# Tuning a minibinder against an actinomycete Ig domain

The target, an Ig domain-containing protein from Actinomycetes: MTSQSLLRITTNSPLPNARVGENYTGFIEACCGQGSGPIRWSLVNGTVPDGLRFAGNDLQLAQTTAVLGTPTRVQTTTFTVRARDGAGNTATKTFTLTVDPPSPLVITNGTDQLRDGQVGVAYEASLFPGGGTPPYSWSHVAGTLPPGLSVQASPGRVLGTPTTAGTFTFTVRVNDSGGQSATGQFTIRILP

The starting design, a 64-residue minibinder: MKKLLAANEVEVKGKKYLYAIYKEENLEIMIKDEKGKIVYEGKLPYLPKSPDLIKIEVEEILNR

The site spanned target strand residues such as T25, F27, R53 and L68, loops at 21–23 and 58–61, and the nearby stretch at 128–131. The starting binder met it mostly through its first strand. All structures and binding effects here were predicted, not measured. Each round made swaps in the best design so far, which we will call the reference.

## Round 1: L5F and N8Y

We began on the binder's first strand. L5 only grazed the target's F27, while N8 hydrogen-bonded to the target's T25 and the backbone of Y24 and G69. The binder with L5F and N8Y was predicted to bind less avidly than the reference.

F5 still just brushed F27. Y8 rested against the target's N23 without the old hydrogen bonds, and the binder shifted. Losing those bonds was the likelier cause, though the swaps were not separated.

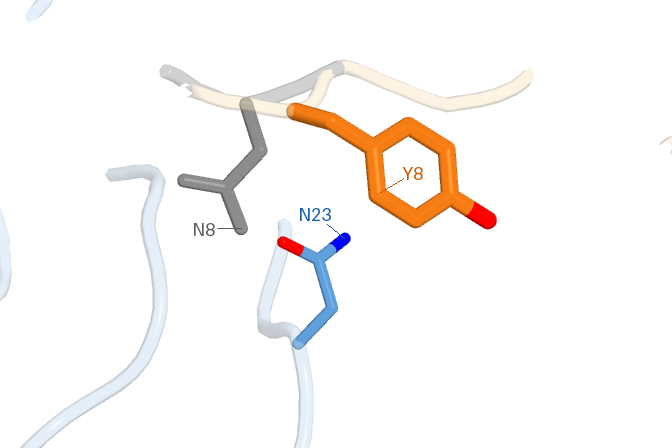
N8Y beside target N23, with the old binder laid onto the new pose; the old side chain is gray, the new one orange and target residues blue. In every panel, a dashed line is a polar contact in that particular model; the text goes by what most predictions agree on, which may be fewer bonds.

## Round 2: A7Y

The binder's A7 lay against the target's L59 and hydrogen-bonded through its backbone to T25. With A7Y, the model made the binder likely far looser than the reference.

No reliable pose emerged, so there were no new contacts to read. Perhaps this design could not accommodate a large ring there and still hold its place.

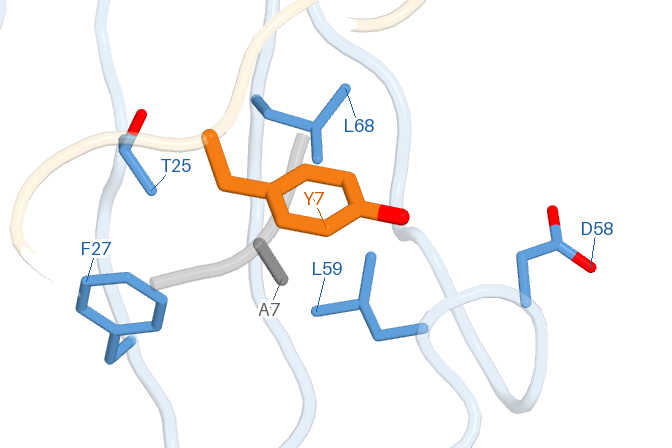
A7Y with target T25, F27, D58, L59 and L68.

## Round 3: K49P

K49, in a binder loop, had no lasting contact with the target. Predicted affinity after K49P stood about level with that of the reference, which stayed in place.

The proline found no partner either, and the binder's E9 lost its packing against the target's R53. A loop that was not engaging the target presumably had little to lose from stiffening.

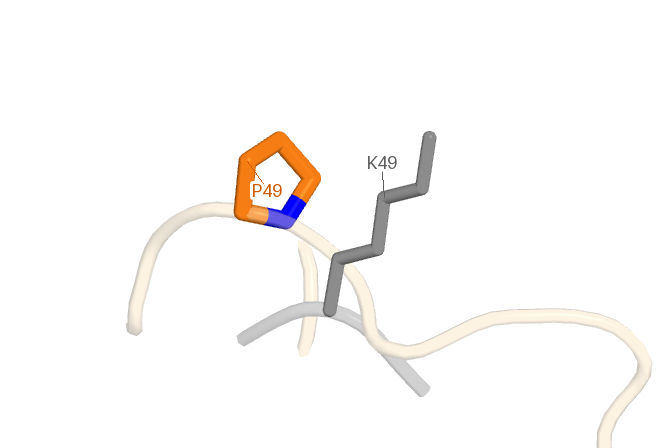
K49P, with no target residue close enough to be drawn.

## Round 4: L4F

The binder's L4 nestled against the target's F27, L61 and T64. The calculation for L4F suggested poorer binding.

F4 kept the same neighbors. Elsewhere, the binder's D52 and I56 reached the target's F128, but its K2, L18 and M30 lost their hold on the target's L61, L68 and L59, respectively. The bulkier ring may have disturbed the fit across these leucines.

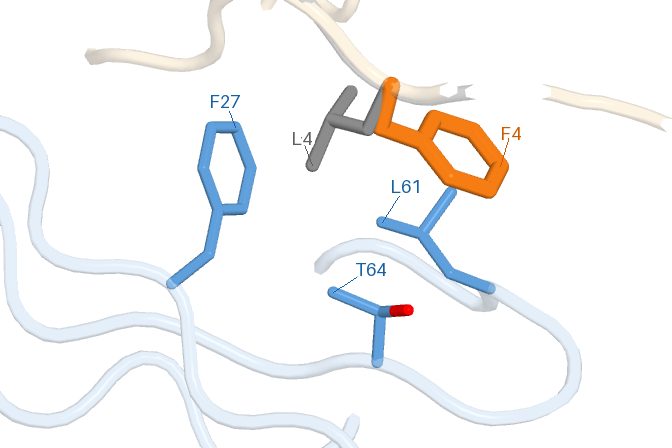
L4F with target F27, L61 and T64, the old binder laid onto the new pose.

## Round 5: N8Y and K32V

Here N8, hydrogen-bonded to the target's Y24, T25 and G69, changed along with K32. That lysine, on the binder's third strand, bonded to the backbone of the target's D58 and leaned on Q60. With N8Y and K32V, the binder was expected to bind far less avidly than the reference.

The model could not place it with confidence. Giving up polar anchors on separate parts of the site may have left too little to orient it.

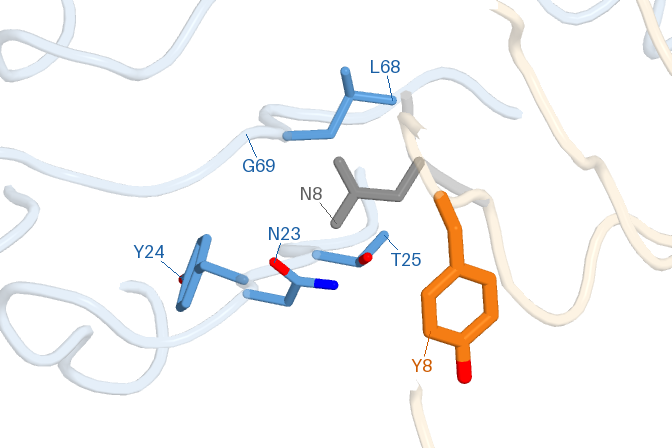
N8Y laid onto the earlier pose, with target N23, Y24, T25, L68 and G69.

## Round 6: M1R

At the binder's N-terminus, M1 made only glancing contact with the target's Q63. M1R left the binder likely on par with the reference in the model, and was not kept.

The arginine hydrogen-bonded to Q63, while the binder's L4 slipped off the target's T64. A bond at a chain end, where water probably competes, may be worth little.

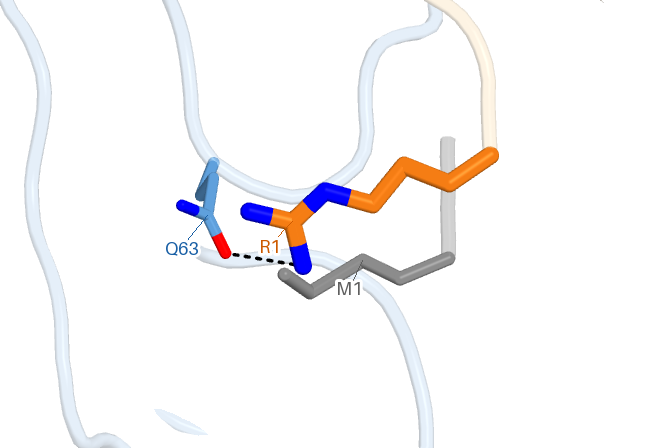
M1R beside target Q63.

## Round 7: L5I and N8Y

This round paired L5I, at the binder position skimming the target's F27, with N8Y, at the asparagine bonded to the target's Y24, T25 and G69. Computed affinity stood below that of the reference.

I5 hardly reached F27, Y8 again settled on the target's N23, and the binder moved. Different residues at position 5 had now given much the same picture, which pointed toward the shared loss of N8 without proving it.

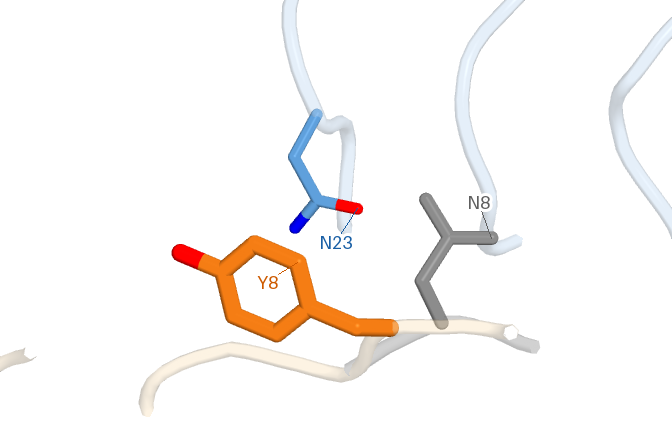
N8Y beside target N23, the old binder laid onto the new pose.

## Round 8: N8L and K32V

Next came N8L with K32V, replacing the binder side chains that bonded to the target's backbone at Y24 and G69, and at D58. The modelling suggested much poorer binding.

As in round 5, no dependable pose was found. Leucine is close to asparagine in size but cannot hydrogen-bond through its side chain, so polarity may have mattered more than bulk. K32V could have shared the blame.

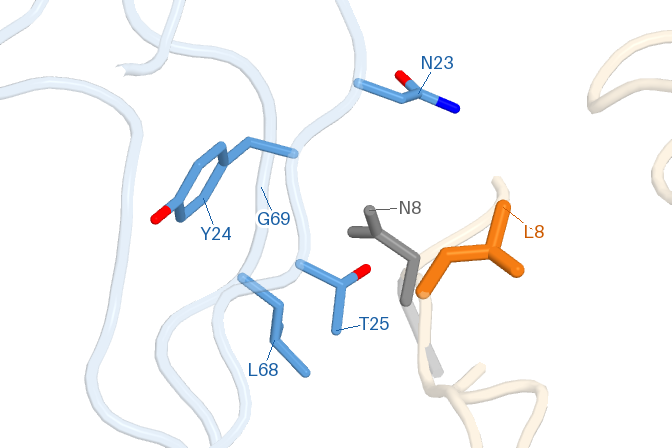
N8L laid onto the earlier pose, with target N23, Y24, T25, L68 and G69.

## Round 9: E9D

The binder's E9 formed a salt bridge with the target's R53 and packed against both R53 and L68. The binder with E9D was predicted to bind more avidly than the reference, and it became the new reference.

D9 kept the salt bridge and gave up the packing. The binder's K32 gained a hydrogen bond to the target's Q60, while its L18 left the target's L68. Aspartate carries the same charge on a shorter arm, so it may have paid less in lost flexibility to hold the arginine.

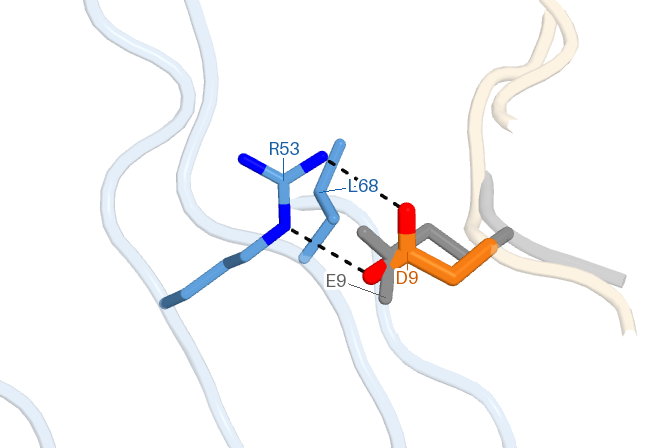
E9D with target R53 and L68.

## Round 10: S50Y and P51Y

The binder's loop residue S50 had no persistent partner, and P51, in the adjoining helix, touched the target's N23. With S50Y and P51Y, the model made the binder likely far tighter than the reference. Both swaps were carried forward, joining E9D.

Y50 lay against the target's E22, G130 and G131. The binder's backbone at P48, Y50 and Y51 now hydrogen-bonded to the target's N23. The pose shifted, pressing the binder's N8 against the target's L68 and G69 and drawing its K2 and L4 off the target's L61.

Glycines leave the backbone exposed, which plausibly offered a flat ring somewhere to rest. Replacing proline also freed a backbone NH. This round alone could not divide the credit.

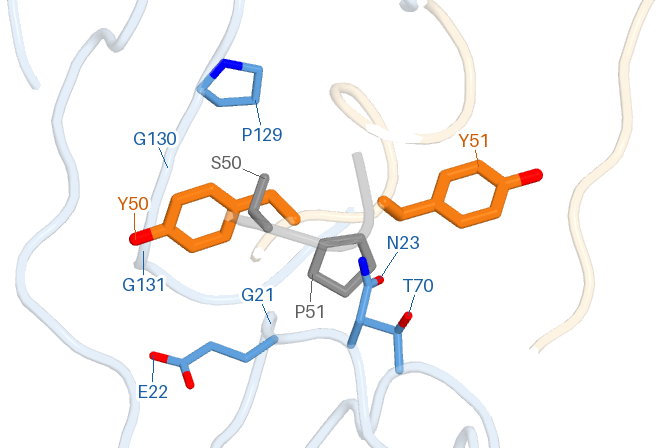
S50Y and P51Y with target G21, E22, N23, T70 and P129 to G131, the old binder laid onto the new pose.

## Round 11: L5K and Y51Q

The binder's L5 still sat at the fringe of the target's F27, and Y51 bonded through its backbone to the target's N23. Predicted affinity after L5K and Y51Q stood far below that of the reference.

K5 remained marginal, and Q51 merely touched N23. The binder slid back toward its earlier contacts with the target's L61 and D58, losing the bond from its P48 to N23. Glutamine has a backbone NH too, so tyrosine's side chain may have helped seat the loop, although the new charge at position 5 could also have hurt.

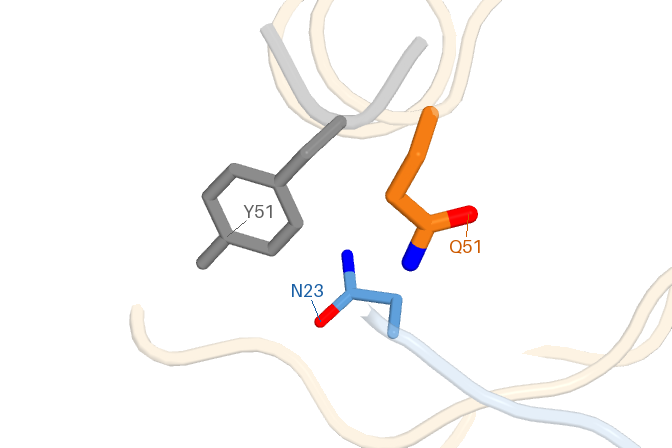
Y51Q beside target N23, the old binder laid onto the new pose.

## Round 12: A6Y and L18A

The binder's A6 lightly brushed the target's T25 and F27, while L18, on its second strand, rested on the target's L59. The calculation for A6Y with L18A suggested much poorer binding.

The model settled on no trustworthy arrangement. The tyrosine may have crowded the target's strand, or trimming the leucine may have weakened the binder's sheet and its hydrophobic face.

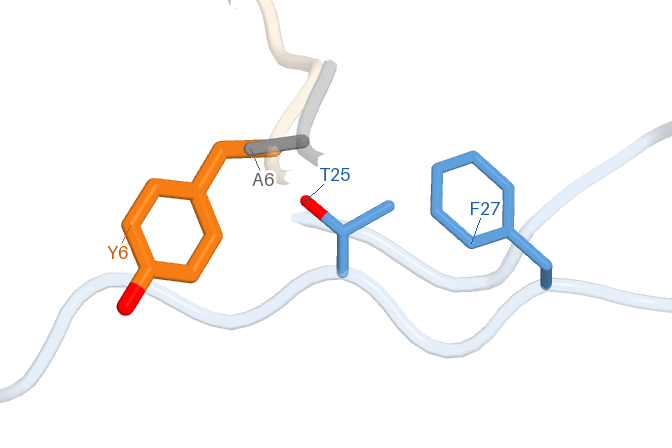
A6Y laid onto the earlier pose, with target T25 and F27.

## Round 13: K49T and Y51P

By now the binder's K49 lay along the target's E22, formed a salt bridge with it and paired backbone to backbone with N23. The binder's Y51 also bonded to N23 through its backbone. With K49T and Y51P, the binder was expected to bind less avidly than the reference.

T49 kept the backbone pairing but lost E22. P51 touched the target's T70 and P134 and, lacking an NH, no longer bonded to N23. Either loss could have accounted for the decline.

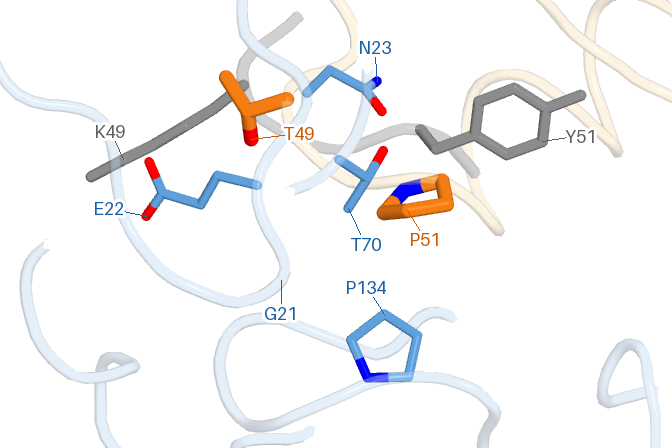
Y51P and K49T with target G21, E22, N23, T70 and P134.

## Round 14: N8P and K49A

The binder's N8 was tucked against the target's L68 and G69, bonding to the backbone of Y24 and G69, while its K49 held the target's E22 and N23. N8P with K49A was modelled as likely far looser than the reference.

No convincing pose was obtained. Proline lacks asparagine's amide and tends to disrupt a strand, and alanine cannot form a salt bridge, so both swaps were plausible culprits.

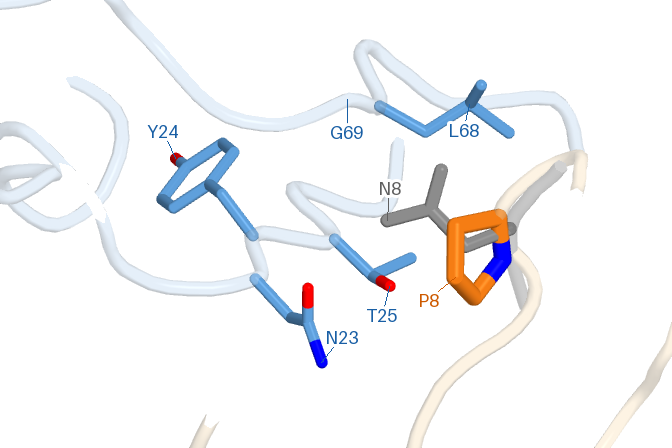
N8P laid onto the earlier pose, with target N23, Y24, T25, L68 and G69.

## Round 15: Y50T

The binder's Y50 covered the target's E22, G130 and G131, and its backbone bonded to N23. Computed affinity after Y50T stood below that of the reference.

Like the original serine, threonine made no stable contact. The pose shifted, the binder's P48 lost the target's N23, and its K2 and L4 returned to the target's L61. This lone swap showed that Y50 contributed in its own right, probably because a small hydroxyl side chain could not reach the glycines.

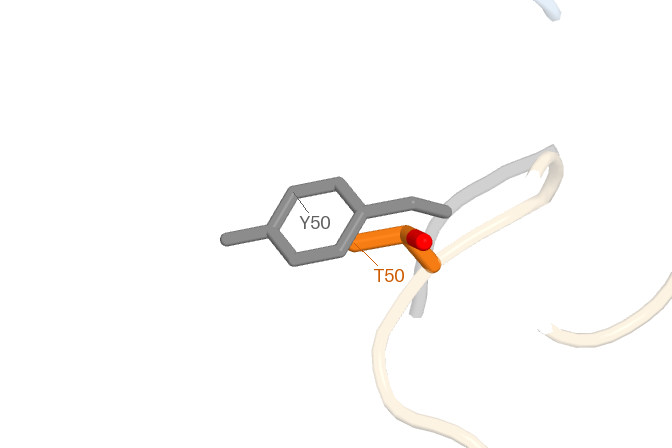
Y50T, with the old binder laid onto the new pose and no target residue close enough to be drawn.

## Round 16: A7Y

A7Y returned, now in a binder carrying D9, Y50 and Y51. A7 still touched the target's L59 and bonded through its backbone to T25. The modelling suggested essentially unchanged binding, and the reference was retained.

Y7 kept the T25 bond, packed against the target's F27, L59 and L61, and hydrogen-bonded to the L59 backbone, while the binder's L18 lost L59. The shifted pose or the added loop contacts may have let the binder tolerate what it could not in round 2. The contacts did not explain why the extra packing brought no gain.

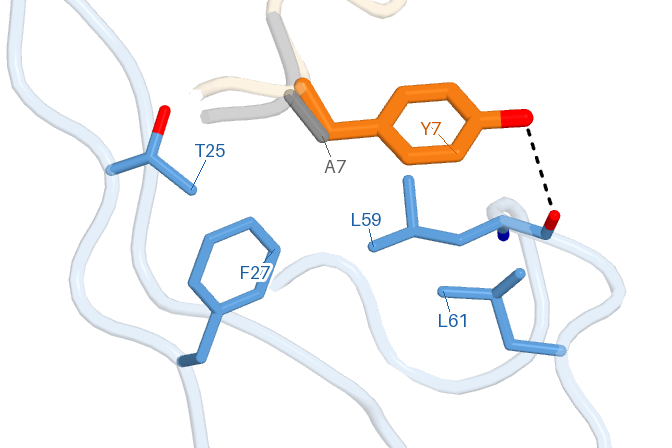
A7Y with target T25, F27, L59 and L61.

## What this target wants

The best design carried E9D, S50Y and P51Y. It had a confidently modelled interface and was predicted to bind far better than the start.

Its sequence: MKKLLAANDVEVKGKKYLYAIYKEENLEIMIKDEKGKIVYEGKLPYLPKYYDLIKIEVEEILNR

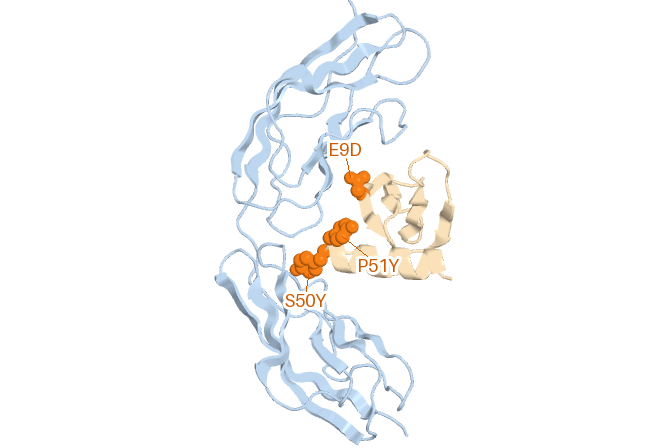
The whole final complex, with the target pale blue, the binder pale orange and the side chains that differ from the start as orange spheres.

Along the binder's first strand, the predictions favored leucine over phenylalanine at position 4, against the target's F27, and a backbone bond from position 7 to the target's T25. They favored asparagine at 8, facing the target's backbone at Y24 and G69, and a short acid at 9 for the target's R53. The binder's L18 and K32 met the target's L59 and Q60, though neither was tested alone.

In the binder's loop and helix, the predictions favored tyrosine at 50 over the target's G130 and G131, with backbone bonds from positions 48–51 to the target's N23. Lysine at 49, paired with the target's E22, and tyrosine at 51 also looked worth keeping, on evidence from paired swaps. The binder's D52, L53 and I56 completed the contact at the target's F128 and P129.

The predictions argued against shrinking the binder's Y50 and against replacing its N8, since every variant without that asparagine fared worse, albeit always alongside another swap. Bulk at binder position 7 was at best neutral, and an added hydrogen bond at the N-terminus brought no predicted gain.